# Side-chain substitutions in a minibinder against a Streptomyces helicase-associated domain

This site on a helicase-associated domain-containing protein from Streptomyces mixes charged side chains with hydrophobic ones and with exposed loop backbone. A binder must cover the nonpolar surface without leaving nearby polar groups short of partners. All structures and binding effects described here are computed, not measured.

Target sequence: MPEAGMVWEPGEEAWETKLAALRSYRRATGHLAPRQDAVWGEGQAMVPIGQHMANLRRKGGLGKDPERAAERAKQLEAIEPDWNCPWPLDWQRHYRVLADLVDADGSLPDIAPGVLMDGDDIGRWLQRQEQPGTWKLLSTEQQERLSKLGIKPTEAPSAASAVKRATKGPSKAQQAFQRGLAALAQWVEREGQRPVPRGHSEEISVDGETDPVAVRLGVWVSNTKTRRDKLTPEQLDALRELGVKWA

Starting 93-residue binder: DRRRSEGVFDAADVLDILKRFYDAVDDEDAKEALAAIIERFRAGGGPDRRVRRRALYEFAVTFHGLSDDEKRRVFRAARRHRRPARRMLGWDR

Predicted complex (target, then binder):
């Protein structure tokens, strides 16, 4: 048989093989939110499951035919309804792992930062989600999911503390980073993972300022990438949570 | 015989690691914690994913509370599980 014309269904066999790996992964881990570089499989059929999920979640990732794409979407939803959550898979994975730690009483135990389990420091991640600056950047649905686990943001500084901050507050460099991060989060919420144009400026509201502050976000992203070796682990984690690939 | 990937253990492996660490640890509070984890794991009858994940988390907490000397001792006792346990617990510096 001619090889190309008579064996045209490799797409369907590849799809079924992909689904089998996704089912196996979901059963073992409780989610469909692998790390981007994750591989998975049993026996000899290791697949790049992280790449698969990234590809499936792109616009048009289920194919061009609307009926076939709808069928594939239903198959994925049957495995995991959250497979195409509108936020990054890194967030989804940490959330699902955290949710599995809720005890029978519905209470979340004390989750300490600095404890690694399966490559994730869930306590550090949780601590970051509880920061008011991070919390307000979450979608309403992300906030609701964490709230159902008993998670609340830590309280913002009081008005008196805000006034005192003007005299002994964070350095100019720290303020600049926080403004850049806030601008980037606002961009990502509006534009998704689209690259920031080099010349783009983003206006943000800054506590203590009556007028919006313009951040040169395109330049800021480029400069921050150039200096990434000088960023703290906390700063890198914050960028990674917004989908910054080089972080 | 490929074990899936990246830190996923079956129930028998988890129990074996817990027992080996329990036998090797000298810290009395850690021994008590490990014994409690082992008992809950056995009571679950080869547990589902959530029970396993919670047990592994409590194990990770107990391990990270050990001194460096104790950590080295318990990993020596892990035998064939050394590499996967290091990956799971993030202790390979």
């Amino acid at each position: 048989m001619p090889e190309a014309g008579m064996v045209w269904e490799p797409g369907e066999e590849a799809w079924e093989t992909k689904l089998a790996a996704l089912r196996s992964y979901r059963r073992a881990t409780g989610h469909l939110a692998p790390r981007q570089d994750a591989v998975w499989g049993e026996g000899q059929a290791m697949v790049p499951i992280g790449q698969h999920m990234a590809n499936l979640r792109r616009k048009g990732g289920l194919g061009k035919d609307p009926e076939r794409a709808a069928e594939r979407a239903k198959q994925l939803e049957a495995i995991e309804p959250d497979w195409n959550c509108p936020w990054p898979l890194d967030w989804q994975r940490h959330y699902r792992v955290l949710a599995d730690l809720v005890d029978a009483d519905g209470s979340l135990p004390d989750i300490a930062p600095g404890v690694l389990m399966d490559g994730d420091d869930i306590g550090r991640w949780l601590q970051r989600q509880e920061q008011p600056g991070t919390w307000k950047l979450l979608s309403t649905e992300q906030q609701e999911r964490l709230s159902k686990l008993g998670i609340k943001p830590t309280e913002a500084p009081s008005a008196a503390s805000a006034v005192k901050r003007a005299t002994k507050g964070p350095s100019k460099a720290q303020q600049a980073f926080q403004r850049g991060l806030a601008a980037l989060a606002q961009w990502v919420e509006r534009e998704g993972q689209r690259p920031v144009p080099r010349g783009h400026s983003e206006e943000i509201s800054v506590d203590g300022e009556t007028d919006p502050v313009a951040v040169r976000l395109g330049v800021w992203v480029s400069n921050t990438k150039t200096r990434r070796d000088k960023l703290t682990p906390e700063q890198l984690d914050a960028l990674r949570e917004l989908g910054v690939k080089w972080a | 015989d490929r074990r899936r990937s990246e830190g996923v253990f079956d129930a028998a492996d988890v129990l074996d690691i817990l027992k080996r660490f329990y036998d090797a640890v000298d810290d009395e509070d850690a021994k008590e914690a490990l014994a409690a984890i082992i008992e809950r794991f056995r009571a679950g009858g080869g547990p589902d994913r959530r029970v396993r994940r919670r047990a592994l988390y409590e194990f990770a907490v107990t391990f990270h509370g050990l001194s460096d000397d104790e950590k080295r001792r318990v990993f020596r006792a892990a035998r064939r599980h050394r590499r996967p346990a290091r990956r799971m617990l993030g202790w390979d510096r």

The starting design meets the target mainly through its N-terminal loop and third helix, and is the first running best. Each variant is made from the running best and compared with it.

(1) Arg53 to Tyr replaces a helix 3 residue that forms a salt bridge with target Asp100, hydrogen-bonds to the target's Thr29 backbone and rests against its Val97. Predicted binding strength is far lower than for the running best. Tyr53 lies against target Asp100 and Met117, but both polar bonds disappear and the pose shifts, which may account for the loss.

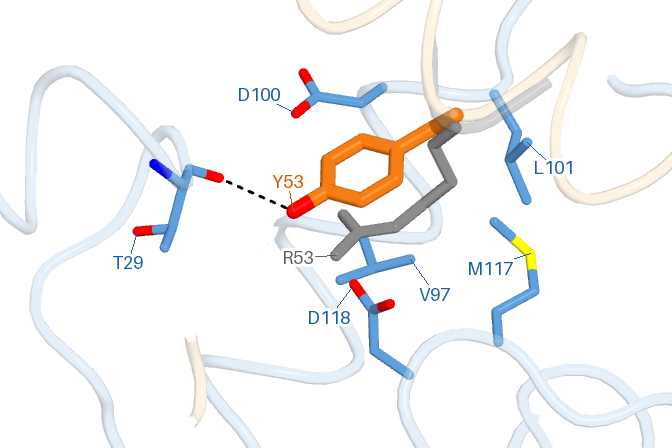
Arg53 to Tyr near target Thr29, Asp100 and Met117, with the old side chain gray, the new one orange and target residues blue. Throughout, dashed lines are the polar contacts of just the one model drawn; the text follows the consensus of the predictions, so the two can differ.

(2) Leu56 to Val is paired with Met88 to Ala. Leu56 grazes target Met117, while Met88, in helix 5, shares a backbone hydrogen bond with target Asp118. Per the model, the pair probably lowers affinity. Val56 contacts target Met117 and Ala88 keeps the bond, but the binder's N-terminal loop loses two salt bridges. Neither substitution can be singled out.

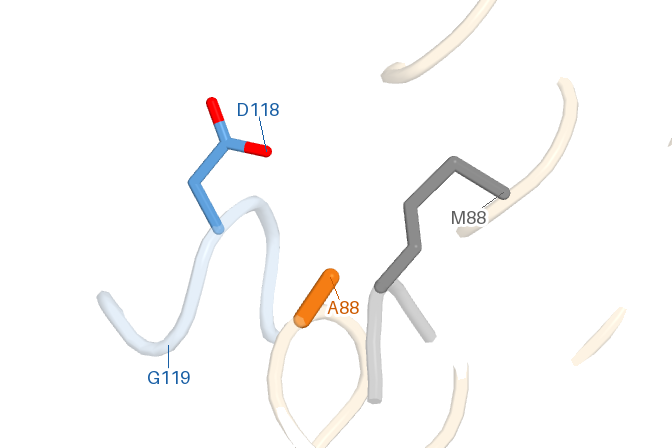
Met88 to Ala beside target Asp118 and Gly119.

(3) Arg4 to His and Gly7 to Val alter the N-terminal loop. Arg4 touches target Trp40 and pairs with target Glu42; Gly7 scarcely reaches target Asp118. Predicted binding is enhanced, and both substitutions enter the running best. His4 contacts target Arg35 and bonds backbone to backbone with target Asp37 and Val39, while Val7 adds little contact. Better backbone pairing may explain their joint gain.

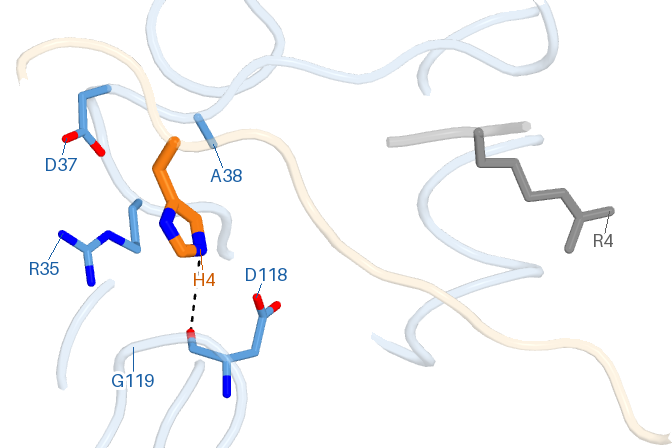
Arg4 to His near target Arg35, Asp37 and Ala38.

(4) Met88 to His accompanies Arg93 to Ala. Met88 now touches target Met117 besides bonding to target Asp118, and Arg93 has no lasting contact. The pair probably impairs binding in the model. His88 bonds to the target's Asp118 backbone but leaves its Met117, and binder His4 loses packing. The two effects cannot be separated here.

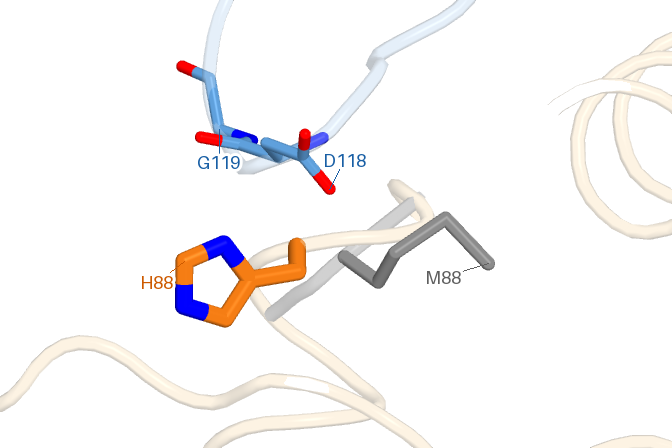
Met88 to His beside target Asp118 and Gly119.

(5) Arg3 to Gln comes with Arg49 to Lys. Arg3 touches target Val39, and Arg49 lies against target Thr29 and Gly30 while pairing with target Asp100. This binder is expected to bind much less tightly. Both new residues make only glancing contact, and Lys49 forms no salt bridge. Arginine's longer reach may matter, although Gln3 could also contribute.

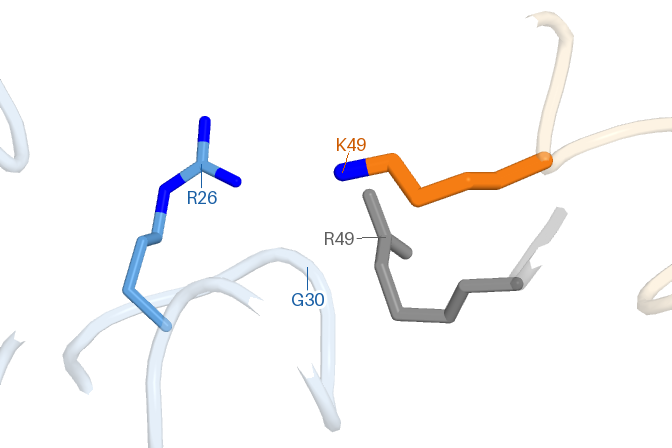
Arg49 to Lys near target Arg26 and Gly30.

(6) Arg3 to Asn is combined with Arg50 to Gln. Arg3 touches target Val39; Arg50 pairs with target Asp100 and bonds to the target's Ala99 backbone. Predicted binding strength seems level with the running best, which stays. Asn3 keeps its contact and Gln50 bonds to the target's Asp100 backbone, suggesting that this salt bridge is replaceable.

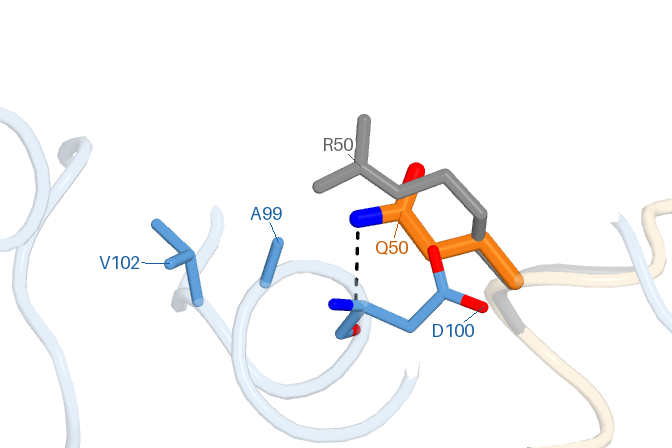
Arg50 to Gln near target Ala99, Asp100 and Val102.

(7) Met88 to His, alone, changes the residue contacting target Met117 and Asp118. Per the model, it probably lowers affinity. His88 retains both partners and adds hydrogen bonds to target Asp118 and Gly119, but binder His4 and Glu6 lose contacts. Those losses may outweigh the added bonds.

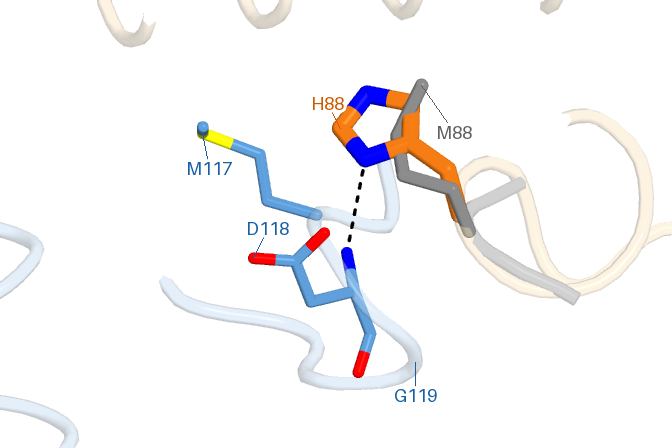
Met88 to His beside target Met117, Asp118 and Gly119.

(8) Glu6 to Pro is paired with Arg49 to Leu. Glu6 bonds to target Tyr25 and Val39 and sits near the like charge of target Asp118, while Arg49 pairs with target Asp100. Computed binding is diminished. Pro6 nestles against target Tyr25, Thr29 and Trp40, whereas Leu49 only brushes target Arg27. The lost salt bridge is a plausible, but not isolated, cause.

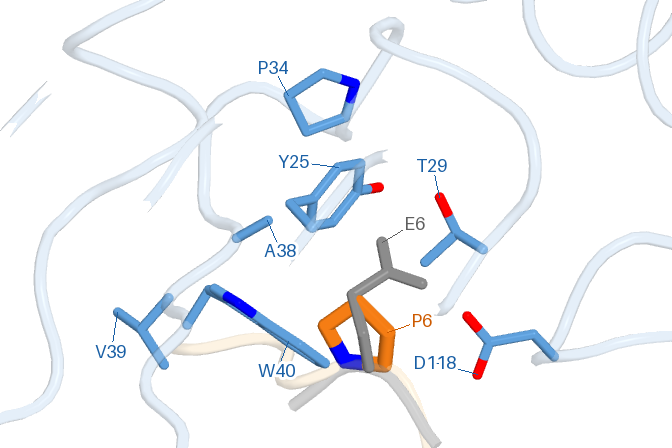
Glu6 to Pro near target Tyr25, Thr29 and Trp40.

(9) Arg2 to Tyr accompanies His4 to Asn. Arg2 skims target Asp37, and His4 pairs with the target's Asp37 and Val39 backbone. The pair probably makes no difference to predicted binding and is not kept. Tyr2 finds no stable partner, Asn4 contacts target Trp40 and Gly41, and binder Ser5 now bonds to target Val39. The loop apparently has more than one comparable arrangement.

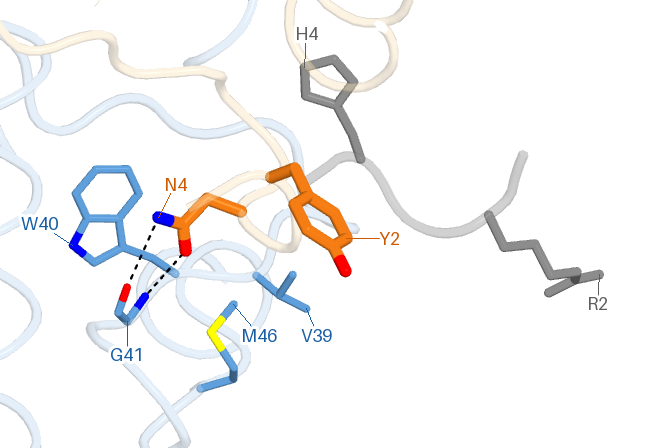
His4 to Asn and Arg2 to Tyr near target Val39, Trp40 and Gly41.

(10) Glu6 to Pro, alone, replaces the residue bonded to target Tyr25 and Val39 and close to target Asp118. This binder is predicted to bind more tightly and becomes the running best. Pro6 lies against target Tyr25, Thr29 and Trp40, and the binder's Val7 backbone bonds to target Asp118. Proline likely suits the aromatic patch and removes a charge repulsion. Variant 8 differs only by Leu49, which therefore accounts for its loss.

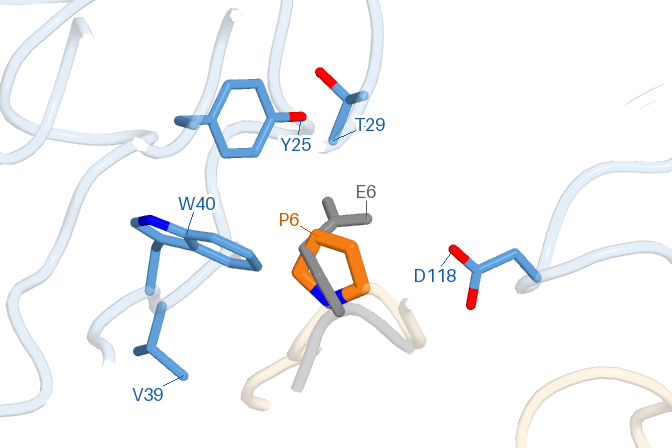
Glu6 to Pro near target Tyr25, Trp40 and Asp118.

(11) Arg53 to Tyr is combined with Met88 to His. Arg53 bonds to target Thr29 and Asp100, Met88 bonds to target Asp118, and both touch target Met117. Predicted binding strength is far below the running best. Tyr53 trades its polar bonds for packing against target Val97, Leu101 and Met117, while His88 keeps its partners. This variant alone cannot apportion the loss.

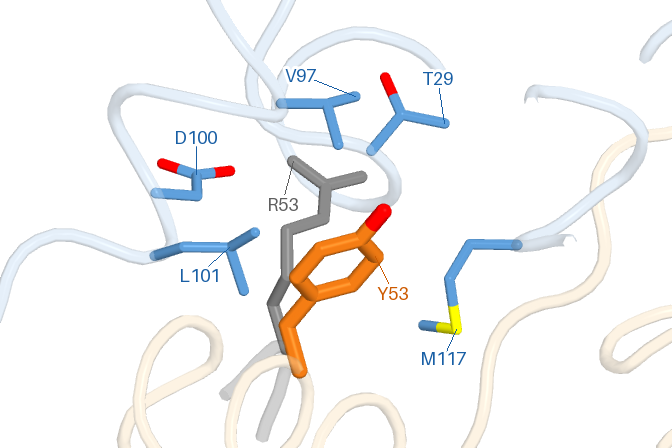
Arg53 to Tyr near target Val97, Asp100, Leu101 and Met117.

(12) Glu28 to Asp comes with Ala60 to Val. Glu28 has no lasting contact, and Ala60 lightly touches target Val115 and Leu116. Per the model, the pair sharply lowers affinity. Asp28 stays off the interface and Val60 meets target Val115, while binder Arg3 and His4 lose contacts. Added bulk may displace the binder, or both residues may weaken its helices, which they favor less than those they replace.

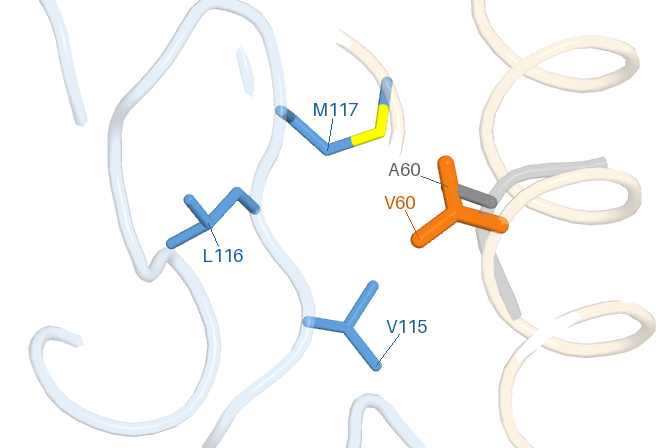
Ala60 to Val beside target Val115, Leu116 and Met117.

(13) Gly46 to Glu accompanies Leu89 to Phe. Gly46, in a loop, has no stable partner, and Leu89 grazes target Leu116. Computed binding is greatly diminished. Glu46 gains a salt bridge with target Arg27 and Phe89 remains peripheral, so the contacts do not explain the result.

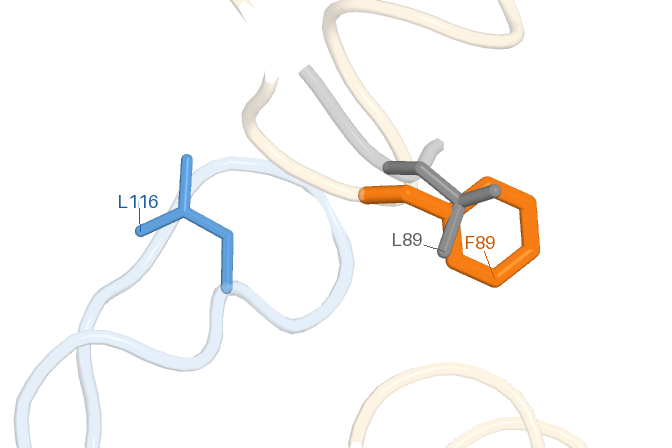
Leu89 to Phe near target Leu116.

(14) Arg53 to Tyr, alone, replaces the residue bonded to target Thr29 and Asp100 in the Pro6 design. It probably makes no difference to predicted binding and is not kept. Tyr53 contacts target Val97, Leu101 and Met117, and binder Arg49 takes over the bond to target Thr29. Such compensation may explain the contrast with variant 1. The comparison also implicates His88 in the loss in variant 11.

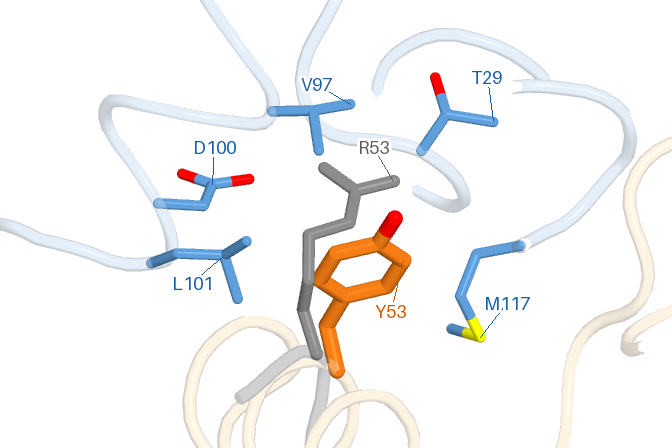
Arg53 to Tyr near target Thr29, Val97, Leu101 and Met117.

(15) His64 to Gly removes a helix 3 side chain resting on target Val115. This binder is expected to bind about as tightly as the running best, which stays. Gly64 only skims target Thr226 and Arg228, suggesting that the histidine contact contributes little.

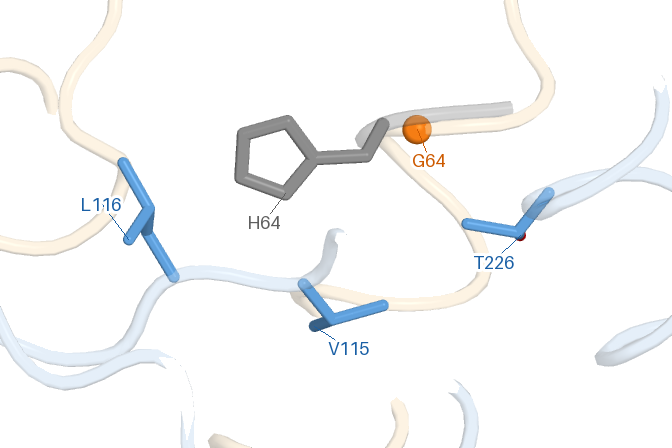
His64 to Gly near target Val115, Leu116 and Thr226.

(16) Glu32 to Leu is paired with Tyr57 to Lys. Glu32 makes no lasting contact, whereas Tyr57 covers target Leu101, Ile111 and Met117. Predicted binding strength is far lower, and no reliable pose emerges. Placing a charge on this hydrophobic patch is the likelier cause, although Leu32 cannot be excluded.

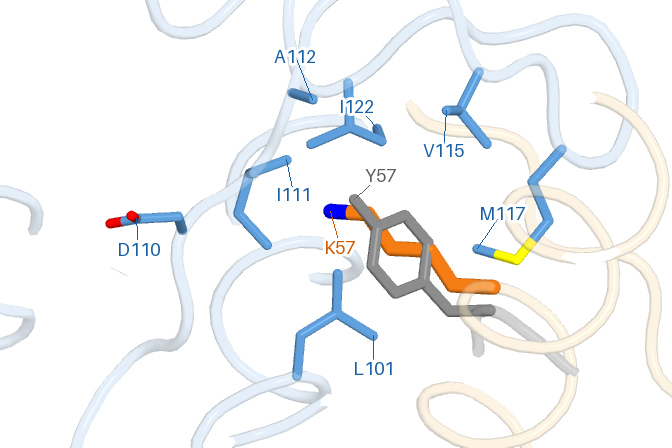
Tyr57 to Lys, laid onto the earlier pose, near target Leu101, Ile111 and Met117.

(17) Met88 to His, alone in the Pro6 design, changes the residue contacting target Met117 and Asp118. Per the model, it probably lowers affinity. His88 keeps both partners and adds a hydrogen bond, so the contacts leave the loss unexplained. Flexible, nonpolar methionine may simply fit better.

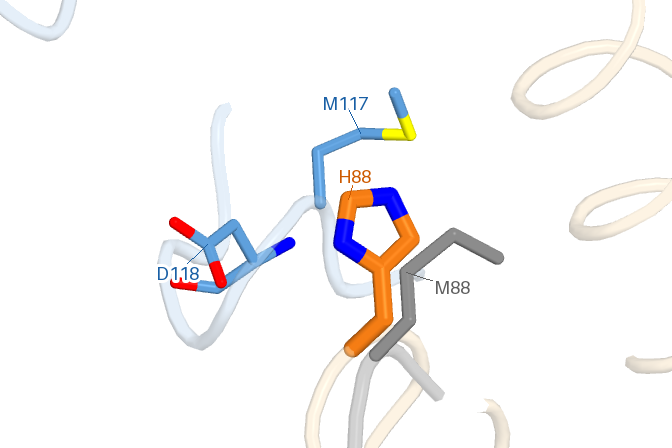
Met88 to His beside target Met117 and Asp118.

(18) Glu32 to Phe accompanies Leu89 to Lys. Glu32 has no stable partner, and Leu89 lightly touches target Leu116. Computed binding is greatly diminished. Phe32 reaches target Pro197, but Lys89 has no lasting contact and binder Met88 loses its bond to target Asp118. Helix 5 may be disturbed, though either substitution could be responsible.

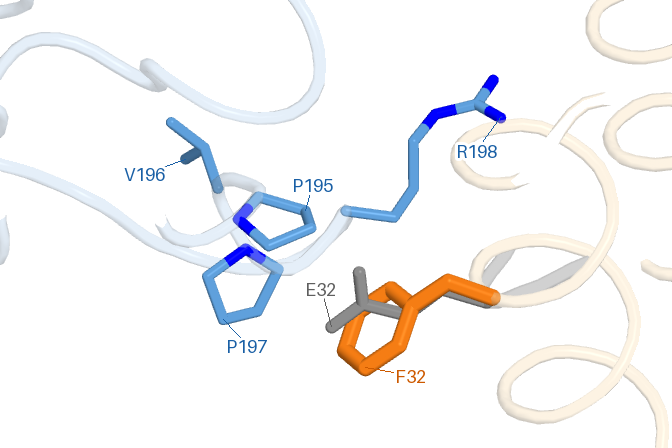
Glu32 to Phe near target Pro197 and Arg198.

The best design overall is variant 10, carrying Arg4 to His, Glu6 to Pro and Gly7 to Val. Its modelled interface is confident, and its predicted binding is far stronger than that of the starting design.

Final binder: DRRHSPVVFDAADVLDILKRFYDAVDDEDAKEALAAIIERFRAGGGPDRRVRRRALYEFAVTFHGLSDDEKRRVFRAARRHRRPARRMLGWDR

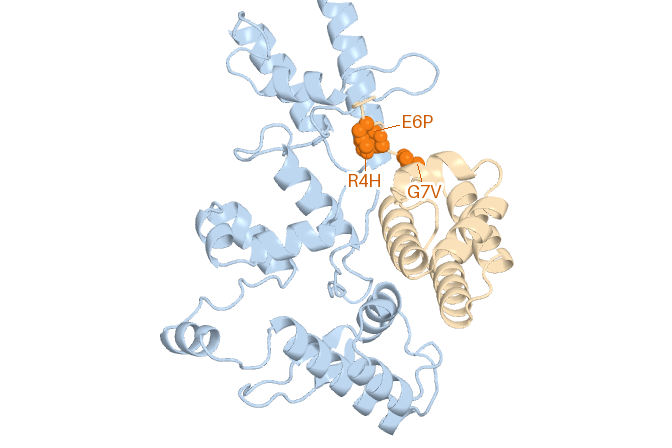
The final complex, with the target pale blue, the binder pale orange and side chains that differ from the start as orange spheres.

The predictions favor a binder whose N-terminal loop pairs with the target backbone around Asp37 and Val39, with His or Asn at position 4 and proline at position 6 against target Tyr25 and Trp40. In helix 3 they favor arginine at position 49 to reach target Asp100, and appear to favor aromatic Tyr57 over target Leu101, Ile111 and Met117. Arginine is the safer choice at binder position 53, where tyrosine is tolerated in only one setting, while positions 50 and 64 are more permissive. Methionine is preferred to histidine at binder position 88, beside target Met117 and Asp118.

The predictions argue against leucine at position 49 and, less certainly because the substitutions are paired, against lysine at 49 or 57 and valine at 60. Binder Glu32 and Leu89 also merit caution despite making little contact, since every variant altering either has far weaker predicted binding. An added hydrogen bond or salt bridge does not by itself improve predicted affinity at this site.